Designing a minibinder against a DUF4351 protein

The target is a DUF4351 domain-containing protein from Ktedonobacter sp., or possibly one domain of it.

Target sequence: MFDKLLEEDERVIALMAEREERGRIKGEVRGKAELLTTIIEIRFPTLAEKAHSKLQHVKRLREFDQLARLVVTAPDENALRWVLDIW

Starting binder: SSAEAEEALRLIAENPRLTLQTLELQADRIRDELEDLEIEDEEIDEEIDRAVLRARREIRRPLGEGINPEVVFASFRVLRRLEARVLARQ

All structures and binding effects here are computed rather than measured, so experiments could tell a different story.

The first variant is R29D, in the binder's second helix, where the arginine lies against target W87 and hydrogen bonds to its backbone. Predicted affinity falls, and the starting design remains the incumbent. The aspartate loses W87 and sits next to target E63, so the swap probably trades a useful contact for repulsion between acids.

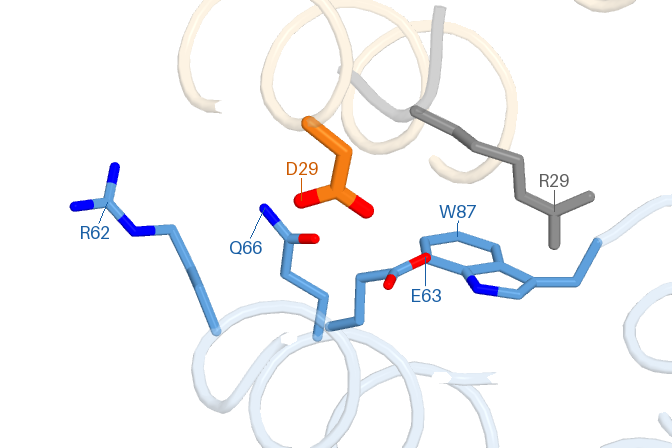
R29D near target R62, E63, Q66 and W87, with the old side chain gray, the new one orange and target residues blue. In every panel, a dashed line is a polar contact in that particular model; the text follows the consensus of the predictions, so the two can differ.

D32E lengthens an acid on the same helix that forms salt bridges with target R60 and R62. The swap is computed to be unfavorable. Both bridges survive, but the glutamate comes close to target E63, and binder E35 loses its bridge to R60. The extra reach seems to upset the arrangement of charges.

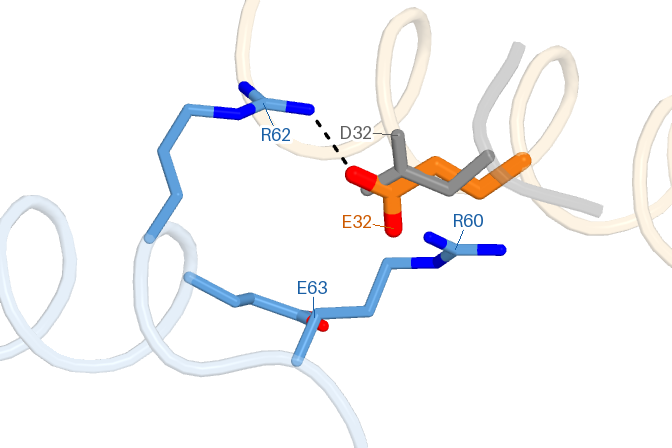
D32E with target R60, R62 and E63.

Next come T19D and D36G together. Binder T19 rests against target W82, while D36 pairs with target R60. Predicted affinity falls sharply, and the binder can no longer be placed on the target with confidence. A charge beside the tryptophan, a lost salt bridge or a helix loosened by glycine could each contribute.

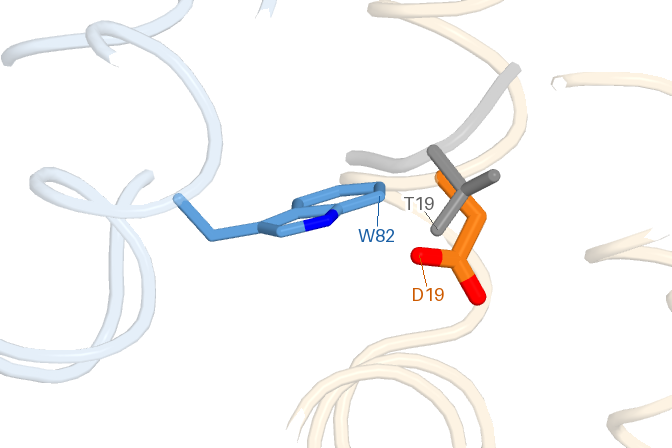
T19D beside target W82.

Another variant combines E35L, at an acid bridging to target R60, with R80D, at a fourth-helix arginine that just grazes target I86. The pair is predicted to diminish binding. Neither new residue keeps a steady contact, and binder A8 loses target W82 while R29 loses its hydrogen bond to target W87. The cost cannot be assigned to either swap alone.

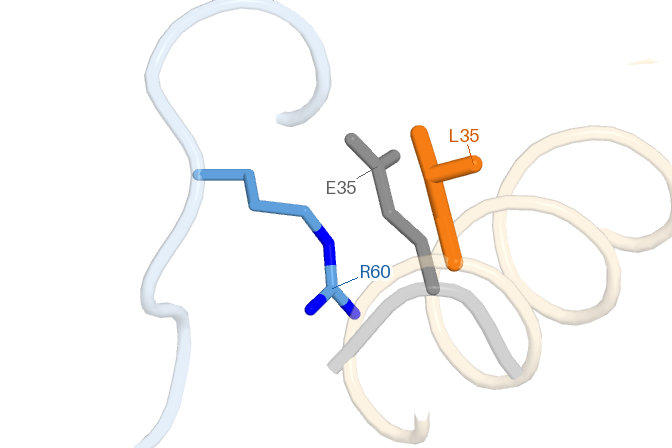
E35L near target R60.

A8T and N15H act on the binder's first helix and the loop after it. A8 sits against target W82, and N15 only brushes target P75. Predicted affinity rises, and this variant becomes the incumbent. T8 adds a hydrogen bond to W82, H15 settles against P75, and binder L18 and T22 also reach W82, although I12 lets go. A closer fit around the tryptophan and proline is a plausible reason, but the two swaps' shares are unknown.

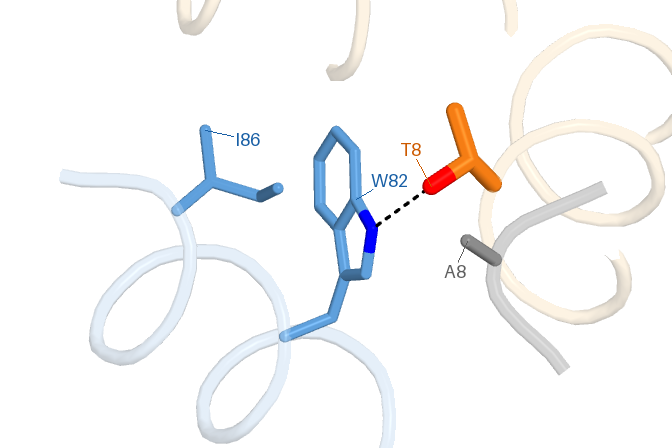
A8T with target W82 and I86.

L25H and D28N come as a pair in the second helix. The leucine touches target E63, Q66 and W87, and the aspartate hydrogen bonds to Q66. Predicted affinity holds about level, so the incumbent stays. H25 keeps E63 and W87, while N28 has no lasting partner. The histidine ring may cover enough of the same surface to stand in for leucine.

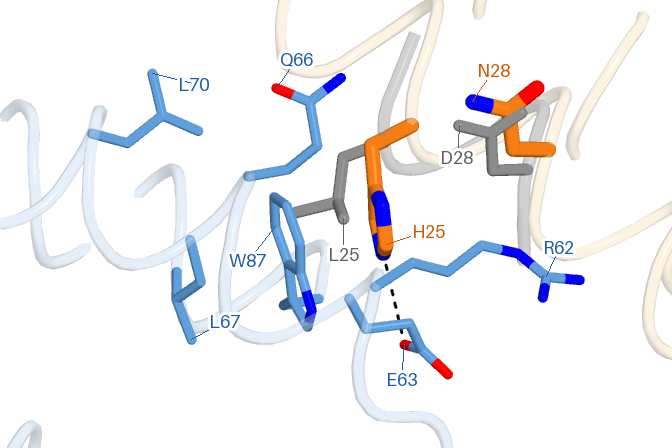
L25H and D28N with target R62, E63, Q66, L67, L70 and W87.

E83K reverses a charge in the binder's fourth helix, at a glutamate with no steady target contact. The swap is predicted to boost binding, and it joins T8 and H15 in the incumbent. The lysine only skims target W87, but binder R29 gains a salt bridge with target E63. The benefit looks indirect, perhaps because removing a nearby acid frees R29 to pair with the target.

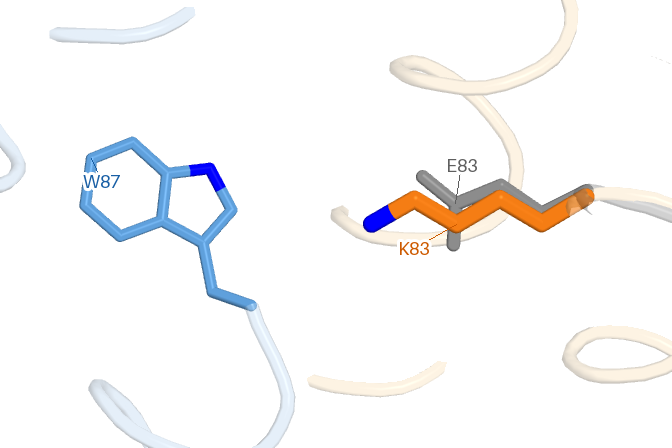
E83K near target W87.

F76M replaces a fourth-helix phenylalanine that lies against target W82 and I86. Predicted affinity falls. Methionine touches the same residues, yet binder E7 and T8 give up a contact and a hydrogen bond with W82, respectively, while I12 returns to it. A rigid ring may organize this cluster better than a flexible chain does.

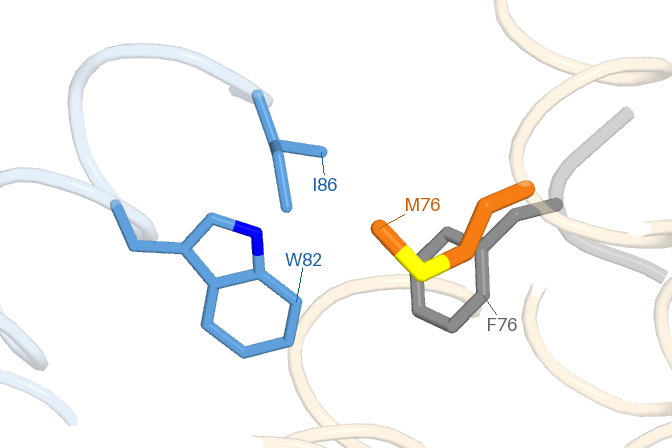
F76M with target W82 and I86.

L25N puts an amide in place of the binder leucine, which now touches target Q66 and W87. This is computed to be strongly unfavorable. The asparagine stays against W87 and hydrogen bonds to target E63, but binder T22 loses target V83 and E7 loses W82. The new bond probably cannot repay the cost of shielding a small, very polar side chain from water.

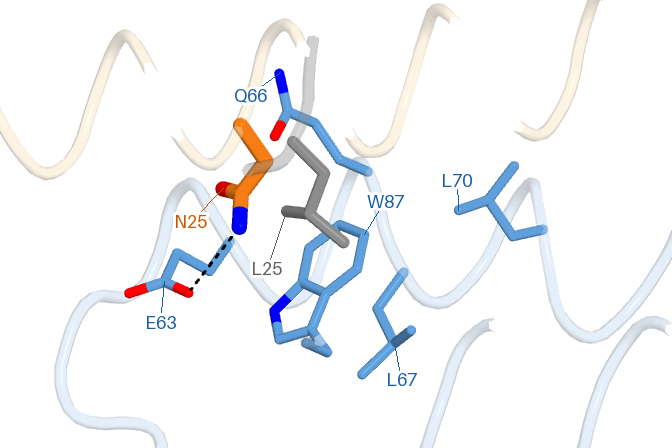
N25 replacing binder L25 among target E63, Q66, L67, L70 and W87.

E35Q neutralizes one of the binder acids paired with target R60. Predicted affinity is essentially unchanged, and the swap is not kept. Glutamine hydrogen bonds to the same arginine, which suggests that a polar partner is enough here.

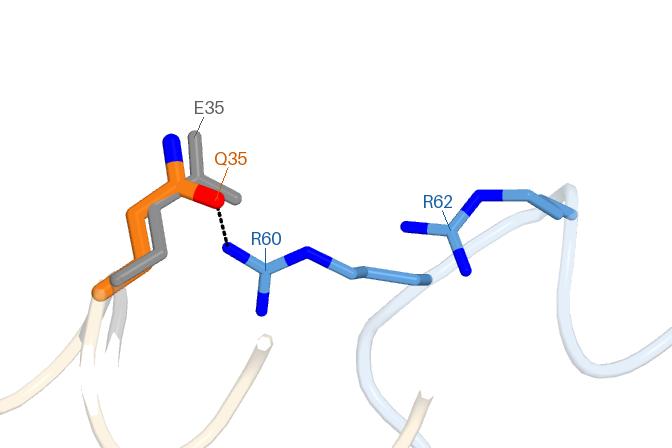
E35Q with target R60 and R62.

One helical turn along, D36T replaces another acid that bridges to target R60. The swap is predicted to diminish binding. Threonine finds no steady partner, and the lost salt bridge is the likely cost.

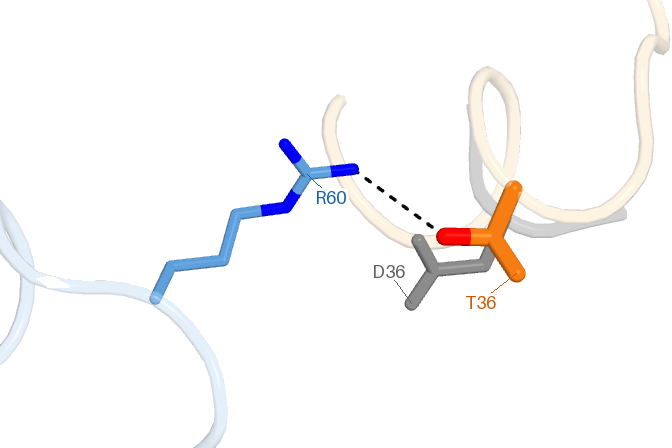
D36T near target R60.

D36K puts a positive charge in place of that same R60-facing aspartate. Predicted affinity falls here too, with the lysine making no stable target contact. Since neutral and basic replacements both do worse, the acid itself appears to matter more at position 36 than at 35.

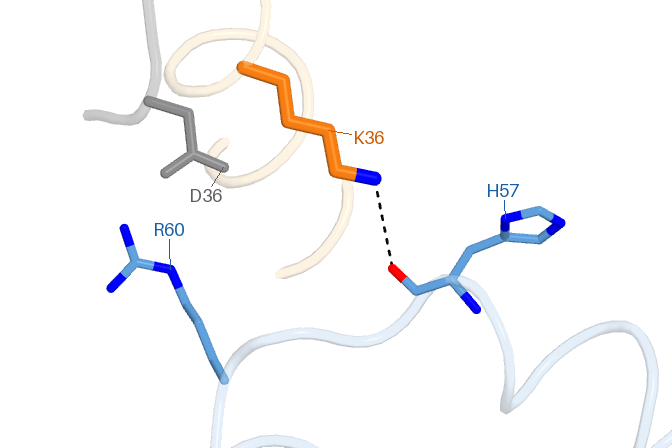
D36K near target H57 and R60.

L25E brings a charge to the binder position touching target Q66 and W87. Predicted affinity falls steeply. The glutamate keeps both neighbors, but binder E7, L18 and T22 lose target W82, A74 and V83, respectively. A partly buried acid with no salt bridge is probably costly, especially with target E63 nearby.

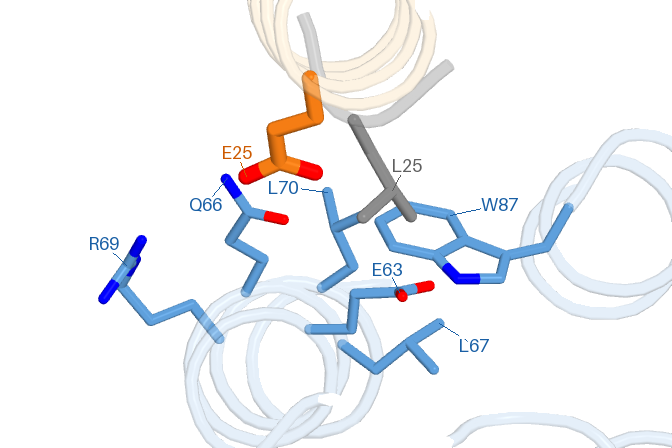
L25E among target E63, Q66, L67, R69, L70 and W87.

E4Y is then tried alongside R29D. Binder E4, in the first helix, touches target I86, while R29 lies against target W87 and bridges to E63. The combination is computed to be very unfavorable. Y4 still touches I86, and D29 places its charge beside E63, despite a backbone hydrogen bond between them. The earlier R29D result makes that swap a likely contributor, though the tyrosine's effect is unresolved.

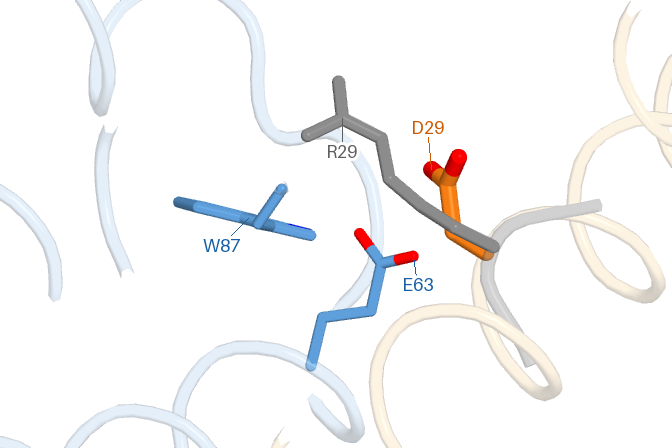
R29D with target E63 and W87.

L18F enlarges a residue near the start of the binder's second helix, where leucine touches target A74, W82 and V83. Predicted affinity rises, and F18 is carried into the incumbent. The ring keeps those neighbors and adds target L70, T73, P75 and A79, while binder D28 regains a salt bridge to R62. Although binder T22 loses target V83 and I86, phenylalanine seems to fill this largely hydrophobic pocket more completely.

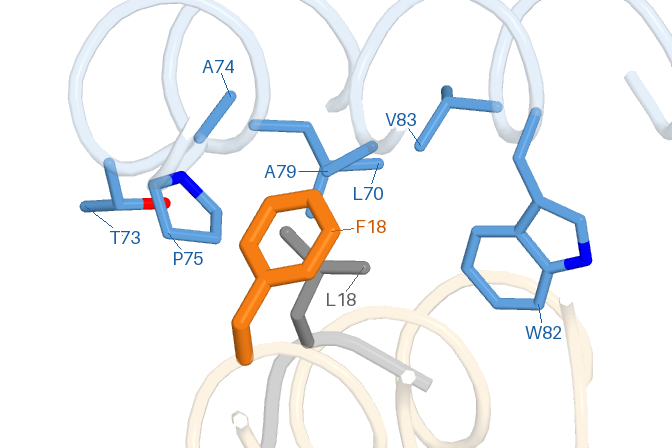
L18F among target L70, T73, A74, P75, A79, W82 and V83.

F18Y and Q21E follow, changing that ring and a nearby glutamine that touches target L70 and hydrogen bonds to T73. The pair is computed to be roughly neutral and is not adopted. Y18 keeps most of the pocket and hydrogen bonds to the L70 backbone but loses W82, while E21 trades the T73 bond for a salt bridge with target R69. Gains and losses may simply cancel.

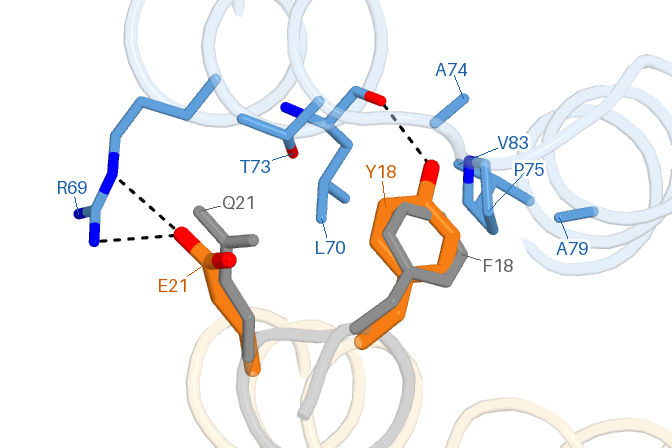
F18Y and Q21E with target R69, L70, T73, A74, P75, A79 and V83.

F18V is also paired with Q21E, again starting from the phenylalanine in the pocket and the glutamine against target L70 and T73. This variant is predicted to diminish binding greatly. Valine makes only glancing contact with L70 and P75, and E21 stays on L70 without bridging to R69. Because it differs from the previous variant only at position 18, the gap between them points to that residue, probably because valine leaves the pocket underfilled.

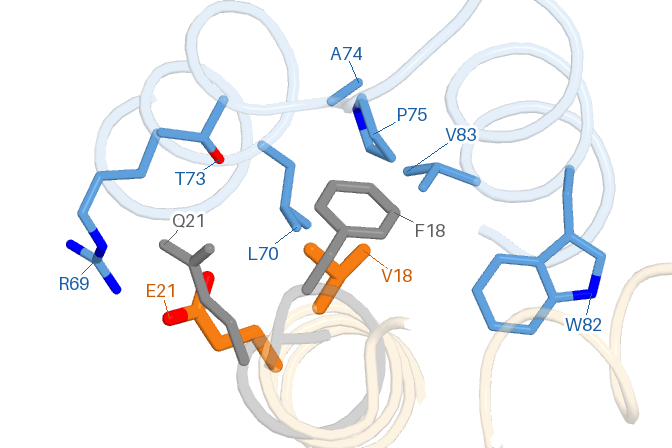
F18V and Q21E with target R69, L70, T73, A74, P75, W82 and V83.

L25A trims the binder leucine, which in this incumbent touches target Q66, L70 and W87. Predicted affinity hardly moves, and the leucine stays. Alanine retains only W87. At least with F18 in place, bulk seems dispensable here, so the asparagine and glutamate penalties more likely reflect their polarity than lost leucine contacts.

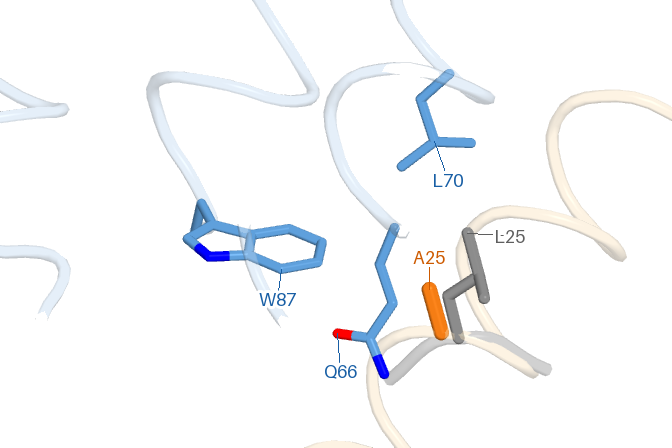
L25A with target Q66, L70 and W87.

K83I replaces the binder lysine that lightly touches target W87. No clear change in binding is predicted, so K83 is retained. Isoleucine has no steady target contact, which supports the idea that the earlier gain comes from removing glutamate rather than adding a positive charge.

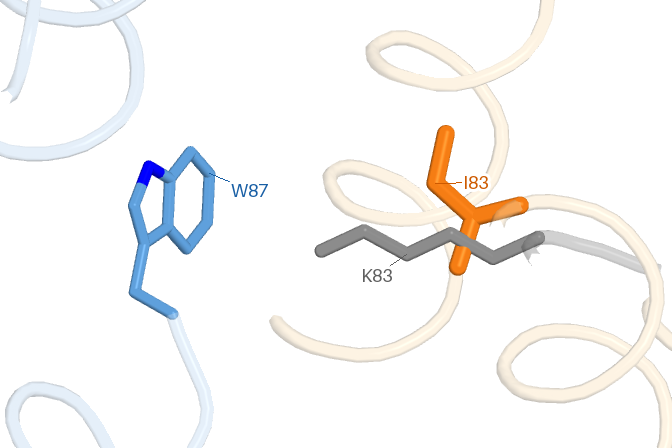
K83I near target W87.

The best design overall carries A8T, N15H, L18F and E83K. Its predicted affinity is far above that of the starting binder, and its interface is modelled with confidence.

Final binder: SSAEAEETLRLIAEHPRFTLQTLELQADRIRDELEDLEIEDEEIDEEIDRAVLRARREIRRPLGEGINPEVVFASFRVLRRLKARVLARQ

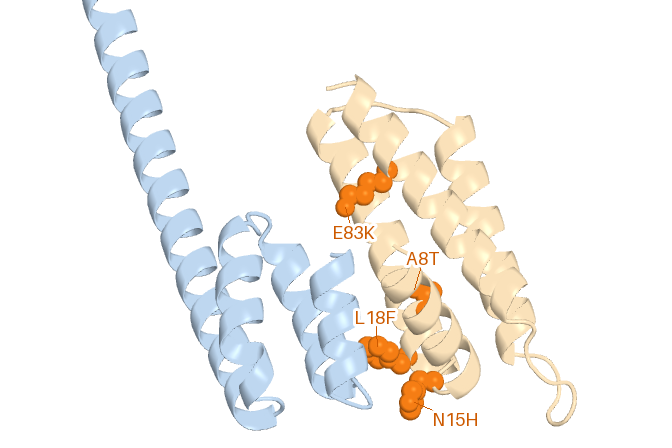
The final complex, with the target pale blue, the binder pale orange and side chains that differ from the start as orange spheres.

The predictions favor a binder that covers the target's hydrophobic patch closely. Binder position 18 does best with an aromatic ring in the pocket lined by target L70, T73, A74, P75, A79, W82 and V83, and valine appears too small. Around target W82, binder L11, T22 and F76 supply the packing, with phenylalanine preferred to methionine at 76. Threonine at 8 and histidine at 15 are favored as a pair, engaging target W82 and P75. Position 25, against target W87, accepts leucine or alanine, and histidine in the one pairing tried, but asparagine and glutamate carry large predicted penalties.

Farther along the second helix, the predictions favor matched charges. Binder 29 suits arginine, which lies against target W87 and bridges to E63, and aspartate is best avoided there. Target R60 and R62 call for acids, with aspartate preferred to glutamate at binder 32 and to threonine or lysine at 36, while glutamine is enough at 35. Binder 83 makes little direct contact and can be lysine or isoleucine, but the predictions favor leaving out its original glutamate.